# Editing a nanobody against a KTSC domain-containing protein

The target was a KTSC domain-containing protein from Rhizobiaceae: MSTLDDGRVDGKYPLTYRNFGAIFIALRGVSMRLRIAFVFAVLAVSPVSAEELCPKYGKCVPADQFACQEVDRSSVVTRVCYNEAKAYMIIRLKKTDYHYCDVDPATVSDLLTSQSIGRFYNKHIKGSATNGRFDCRTHPVPTF

The starting nanobody, numbered sequentially along its chain, was: EVQLVESGGGLVQAGGSLRLSCVASGITFRNNPVAWYRQPPGNERDWVATITVSMTFYADSVKGRFTVSRDNAKNTLYLQMNSLEPEDTATYYCWDITNNIWGQGTLVTVSS

The predicted pose of the binder on its target:
């Protein structure tokens, strides 16, 4: 069974929560001379089950390091994931993830707001159309 | 029919903050990508920020100081502007990219 990926809001929403709300409430009526064994609420610290993004020509990377958007108005581009700090974009074309390097945020904004996302990808992102401008073979590939 | 109305502009001292609003009327303001642009006096419109369904993007000149957000229940887009500088003086416009509709603009003046 594969990890949670694509089509869910899970990629957009970090699951790590600290829950320290009203756990230690209501000691009303405790005698001053009674010692109370506090039951520690063991918050379920889930083992970090890292959902990953695995581009075809790159290493798998932790999905929680990316902002991802499902794309439902293009038959080819189905998801765009982007790490702005590292200028690293992972696009899913149909069922396969591909990675692109040194991608500025304005380019990703233009992709996601273009009238045709697929045509924008083919003309402005794809290696053969851009003489490899975003090709990760000629740029440092980010590590996570 | 669809109308975008910006508000919240005004005069503010350098280092101050303002929050701009863009309210959509005549239609539900939902998942449309929306952008903020600004036009400094005597200059062309410059891109400021974009919000899509799940991502936000910022021009380098405002990154870390400005935050765009959306409240779909109120049909409203916000631009929170902090640490304002005199160079931020401009008329600020919101743009519904899908419908190609611009608001009327709201003037922000940052004095030193």
């Amino acid at each position: 069974m594969s990890t949670l990926d694509d089509g869910r809001v899970d990629g957009k929403y970090p699951l790590t929560y600290r829950n320290f709300g009203a756990i230690f409430i209501a000691l009303r009526g405790v005698s001053m001379r009674l010692r109370i064994a506090f039951v520690f609420a063991v918050l379920a610290v889930s083992p970090v089950s890292a959902e990953e993004l695995c581009p075809k020509y790159g290493k798998c990377v932790p999905a929680d390091q990316f902002a991802c958007q499902e794309v439902d108005r293009s038959s080819v581009v189905t998801r765009v994931c982007y790490n702005e700090a590292k200028a690293y974009m992972i696009i899913r074309l149909k069922k396969t993830d591909y990675h692109y390097c040194d991608v500025d945020p304005a380019t990703v904004s233009d992709l996601l707001t273009s009238q045709s996302i697929g045509r924008f990808y083919n003309k402005h992102i794809k290696g053969s159309a851009t003489n490899g401008r975003f090709d990760c073979r000629t740029h440092p590939v980010p590590t996570f | 029919e669809v109308q975008l109305v910006e508000s919240g502009g005004g005069l503010v001292q350098a280092g101050g903050s303002l929050r701009l609003s863009c309210v959509a009327s005549g239609i539900t303001f939902r998942n449309n990508p929306v952008a903020w642009y600004r036009q400094p006096p005597g200059n062309e419109r410059d891109w400021v920020a974009t919000i899509t369904v799940s991502m936000t993007f910022y021009a380098d000149s405002v990154k870390g100081r400005f935050t765009v957000s959306r409240d779909n229940a109120k049909n409203t887009l916000y631009l929170q502007m902090n640490s304002l500088e005199p160079e931020d003086t401009a008329t600020y416009y919101c743009w519904d990219i899908t419908n190609n509709i611009w608001g009327q603009g709201t003037l922000v003046t940052v004095s030193s």

Every structure described here, and every gain, loss or lack of change in binding, was computed rather than measured.

## The CDR2 loop and the target's strand

The first step, S54→G in the binder's CDR2, was predicted to leave binding about the same. Serine had hydrogen-bonded to the backbone of target C68, whereas glycine only grazed the strand from A67 to Q69. That bond therefore seemed dispensable. The starting design remained the baseline, the best design so far and the one on which the next edits were made.

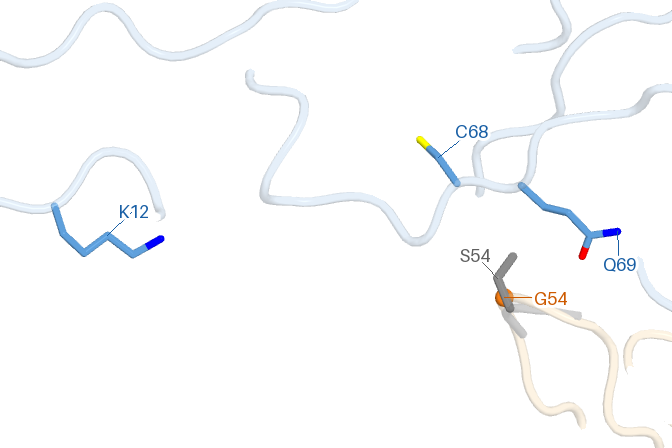
Binder S54→G beside target C68 and Q69, with the old side chain in gray, the new one in orange and target residues in blue. Each close-up shows one of several predicted models, with close polar atoms joined by dashes; some don't hold up in repeat predictions, and the text doesn't count them.

Together, T52→Q, F57→W and I97→E were predicted to diminish binding sharply. Binder T52 had hydrogen-bonded to target Q69, F57 had rested against target Y82, P105, V108, S109 and L112, and I97 in CDR3 had touched target T113. The variant could not be placed reliably on the target. Extra bulk in CDR2 or the new charge could have been responsible.

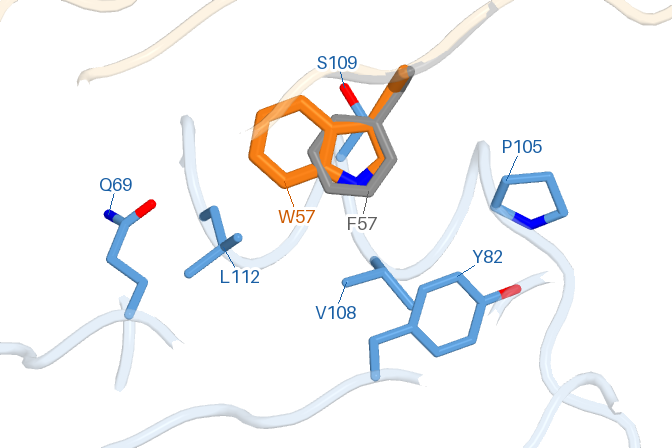
Binder F57→W, overlaid on the earlier pose, among target Y82, P105, V108, S109 and L112.

The next combination, T50→N, S54→W and F57→Y, was also predicted to diminish binding greatly. Binder T50 had only brushed target S109 and T113, while S54 lay against the target's strand and F57 on a largely nonpolar patch. With no trustworthy pose, crowding by tryptophan or a poorly accommodated tyrosine hydroxyl remained guesses.

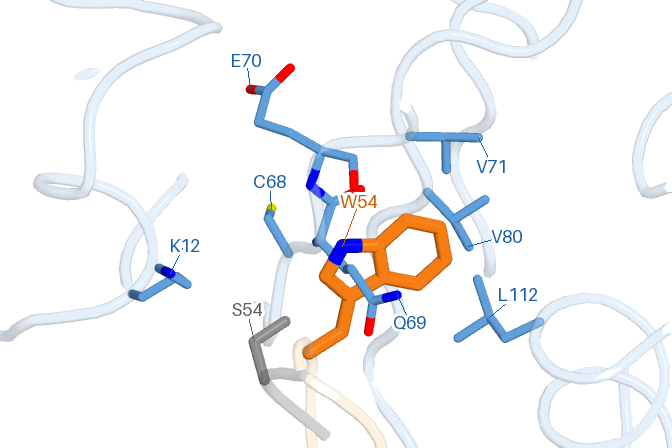
Binder S54→W, overlaid on the earlier pose, near target C68, Q69, E70 and V71.

## Around target T113

In CDR3, I97→V was predicted to boost binding, and it entered the baseline. Valine kept isoleucine's contact with target T113, and its backbone gained a hydrogen bond to target Q115, although binder P33 eased away from T113. Both side chains are branched and nonpolar, but valine is a carbon smaller, which may have let the loop settle more comfortably.

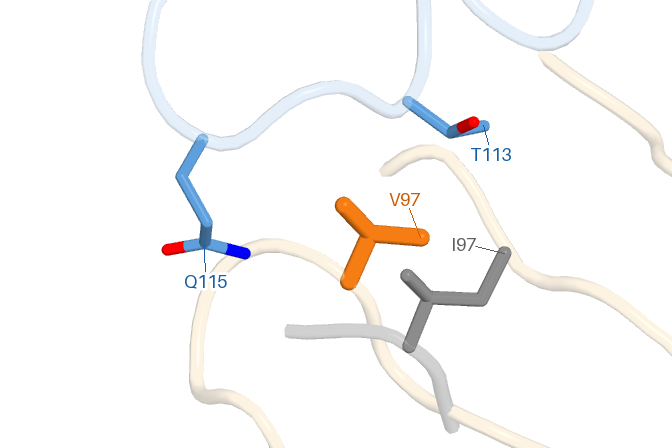
Binder I97→V beside target T113 and Q115.

Predicted binding held roughly steady with P33→A, T50→V and S54→T, so these edits were not kept. Binder position 33 stayed at the fringe, near target L112. Valine at 50, lacking a hydroxyl, exchanged a hydrogen bond to target S109 for packing against T113. Threonine at 54 preserved the bond to the backbone of target C68 and added packing there. The changes may have been individually minor or may have offset one another.

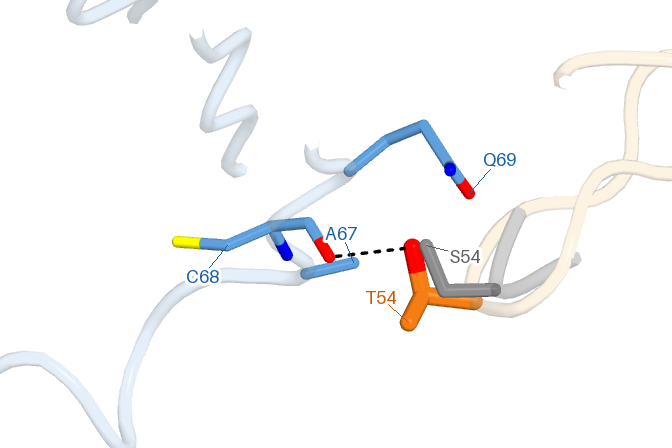
Binder S54→T along target A67, C68 and Q69.

## The patch between target Y82 and the helix

On its own, F57→L was predicted to boost binding greatly, and it was carried forward. Leucine retained the contacts with target Y82 and the helix residues P105, V108 and S109, though both it and binder T52 lost their packing against L112. Elsewhere, the binder's framework residue W47 gained contact with target P105 and a hydrogen bond to S109, and the backbone of binder S54 bonded to target Q69. Replacing the rigid ring with a smaller nonpolar group plausibly let the surrounding surfaces meet more closely.

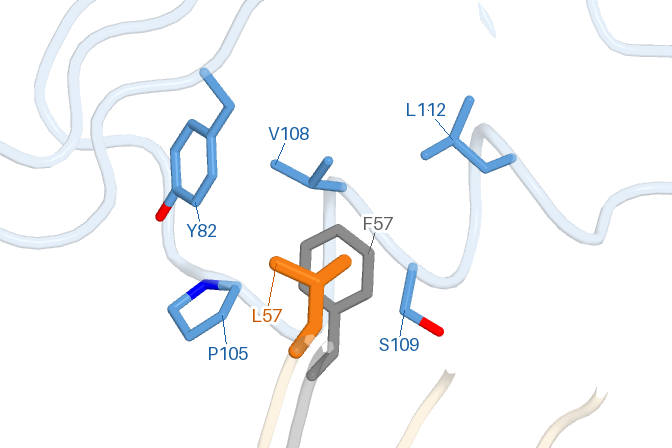
Binder F57→L among target Y82, P105, V108, S109 and L112.

The following step, L57→I, was predicted to diminish binding. Isoleucine held on to target V108 but lost Y82, P105 and S109, and new packing of binder M55 on target Q69 and binder K63 on target E84 did not make up the difference. The two isomers are equal in size, so isoleucine's branch, closer to the backbone, probably suited this patch less well.

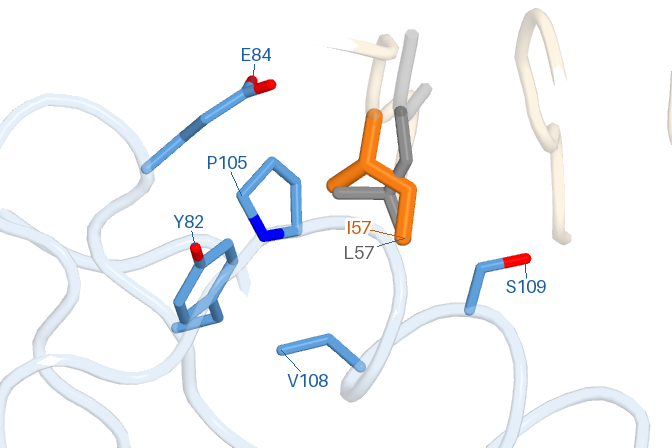
Binder L57→I facing target Y82, P105, V108 and S109.

Combining T52→I, S54→G and L57→F was predicted to diminish binding severely, and no dependable pose emerged. The edits removed the hydroxyls with which binder T52 and S54 had bonded to target Q69 and C68, and restored the less favored phenylalanine. Earlier designs had docked with F57, so that reversal was unlikely to be the whole explanation.

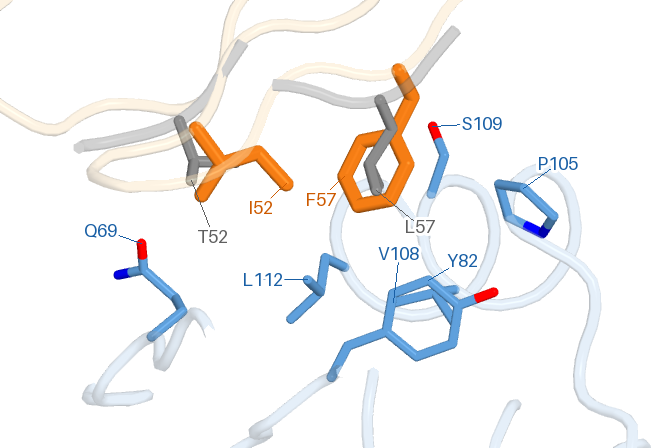
Binder L57→F and T52→I with target Q69, Y82, P105, V108, S109 and L112.

## The edges of CDR2 and CDR3

A step joining S54→G, Y58→T and V97→K was predicted to diminish binding. Glycine gave up binder S54's hydrogen bonds to target C68 and Q69. Yet binder T58 gained a backbone bond to target E84, which tyrosine had scarcely reached, and K97 formed a salt bridge with target D110 and a hydrogen bond to T113. The contacts alone did not explain the result. One possibility is that the new polar pairs failed to repay the cost of shedding water.

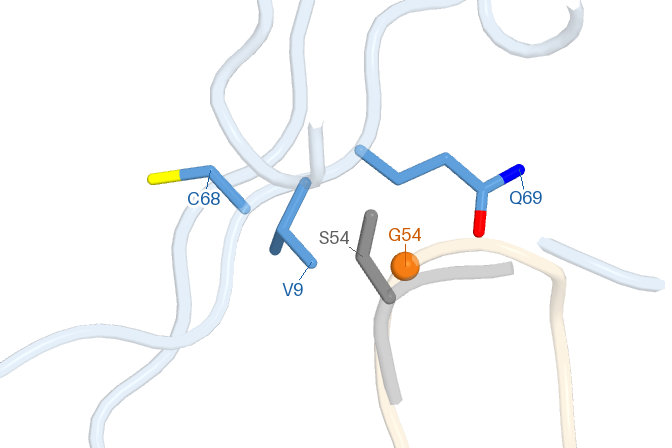
Binder S54→G near target V9, C68 and Q69.

Further along CDR3, N100→F was likewise predicted to diminish binding. Asparagine had made only glancing contact with target Q115, and phenylalanine packed against it. A large nonpolar ring may have gained little beside a polar loop residue, despite the closer contact.

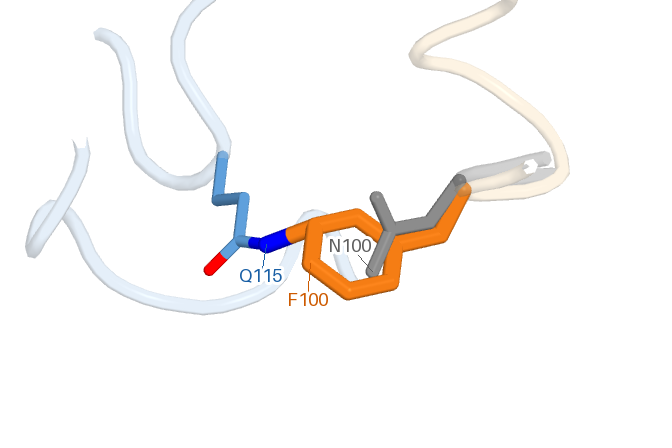
Binder N100→F beside target Q115, with the old binder overlaid on the new pose.

## The nonpolar center and target Q69

Trimming CDR2 with M55→A was predicted to diminish binding drastically. Methionine had reached across target A67, V80, Y82 and L112, a hydrophobic surface where the strands meet the helix. The alanine variant had no reliable pose, but its lone methyl group would presumably have left much of that surface uncovered.

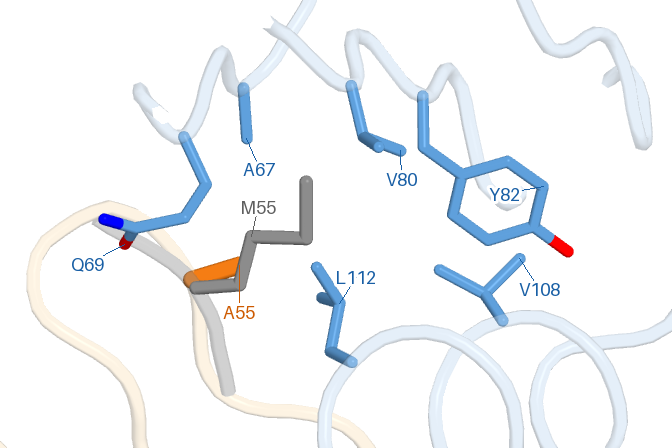
Binder M55→A, overlaid on the earlier pose, facing target A67, V80, Y82 and L112.

Nearby, L57→M was predicted to diminish binding by a wide margin. Methionine still touched target P105, V108 and S109 but lost Y82. That loss may have mattered, as with isoleucine, although phenylalanine had reached Y82 and still fared far worse than leucine. The position seemed to need both that reach and a compact shape.

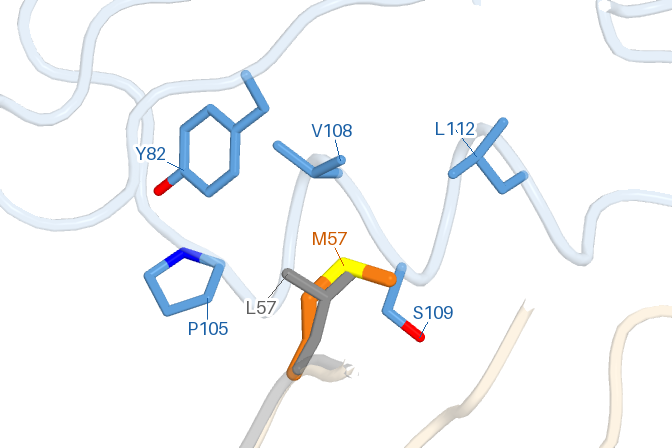
Binder L57→M among target Y82, P105, V108 and S109.

Made together, V53→T, S54→G and M55→I were predicted to boost binding, and all three joined the baseline. Binder T53 kept a backbone hydrogen bond to target Q69 and added a bond through its new hydroxyl. G54 lost the bond to target C68 but retained its backbone bond to Q69. I55 kept target A67, V80 and L112 while trading Y82 for C68 and Q69, and binder T52 gained packing against Q69 and L112. The loop appeared to fit the strand better, though no single edit could be credited.

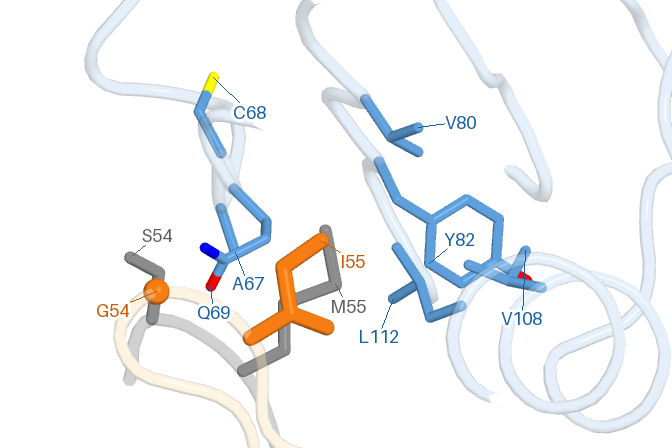
Binder M55→I and S54→G with target A67, C68, Q69, V80, Y82 and L112.

## The helix at target L112 and T113

Back in CDR3, V97→R was predicted to diminish binding steeply. Valine had sat against target T113, whereas the arginine variant could not be docked with confidence. A long, charged side chain probably suited this spot poorly. The earlier glutamate and lysine variants agreed with that reading, though both had carried other edits.

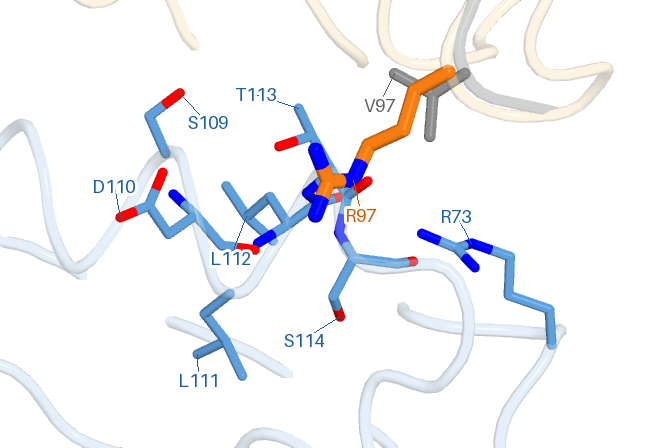
Binder V97→R, overlaid on the earlier pose, near target R73, D110 and T113.

With P33→I in CDR1, predicted binding was essentially unchanged, and the baseline stood. Proline had skimmed target L112, and isoleucine only skimmed L112 and T113, while binder T52 lost its packing on L112. As with alanine earlier, the position seemed too peripheral to matter much.

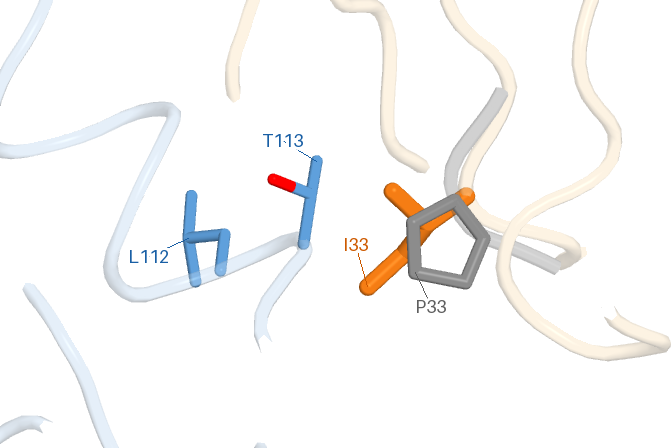
Binder P33→I beside target L112 and T113.

## What this target wants from a binder

The best design overall carried V53→T, S54→G, M55→I, F57→L and I97→V. Its interface was modelled with confidence, and it was predicted to bind far better than the starting nanobody.

Its sequence was: EVQLVESGGGLVQAGGSLRLSCVASGITFRNNPVAWYRQPPGNERDWVATITTGITLYADSVKGRFTVSRDNAKNTLYLQMNSLEPEDTATYYCWDVTNNIWGQGTLVTVSS

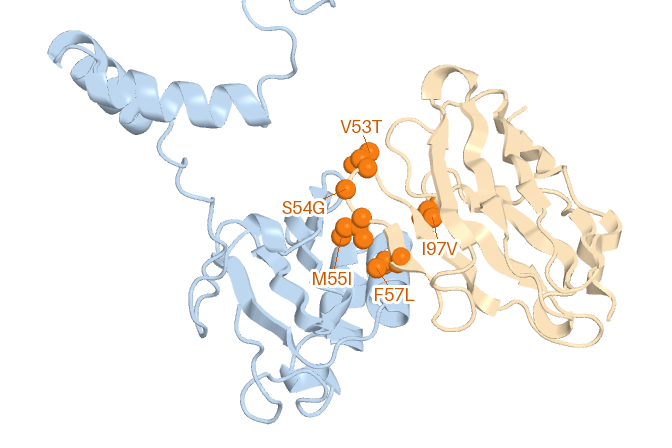
The whole final complex, with the target in pale blue, the binder in pale orange and side chains that differ from the start as orange spheres.

The predictions favored an interface carried by CDR2, with medium-sized nonpolar side chains at its center. Binder position 57 did best with leucine, set against target Y82, V108 and S109. Position 55 appeared to need enough bulk, from isoleucine or methionine, to cover target A67, V80 and L112. Beside these, the favored loop offered target Q69 hydrogen bonds from threonines at 52 and 53 and from the backbone at 53 and 54, where a small residue at 54 sufficed.

Around that center, a compact valine was preferred at binder position 97, joining W95 against target T113. Binder W47 lay along the target's helix and, like T50, hydrogen-bonded to target S109, while binder K63 formed a salt bridge with target E84. W47, K63 and W95 were never edited, so their importance rested on modelled contacts alone.

The predictions argued against alanine at binder position 55, phenylalanine, isoleucine or methionine at 57, arginine at 97 and phenylalanine at 100. Replacing T52, putting tryptophan at 54 or placing other charges at 97 also looked unfavorable, though only in combined edits. Overall, they favored side chains of fitting size and shape over those that simply touched more of the target.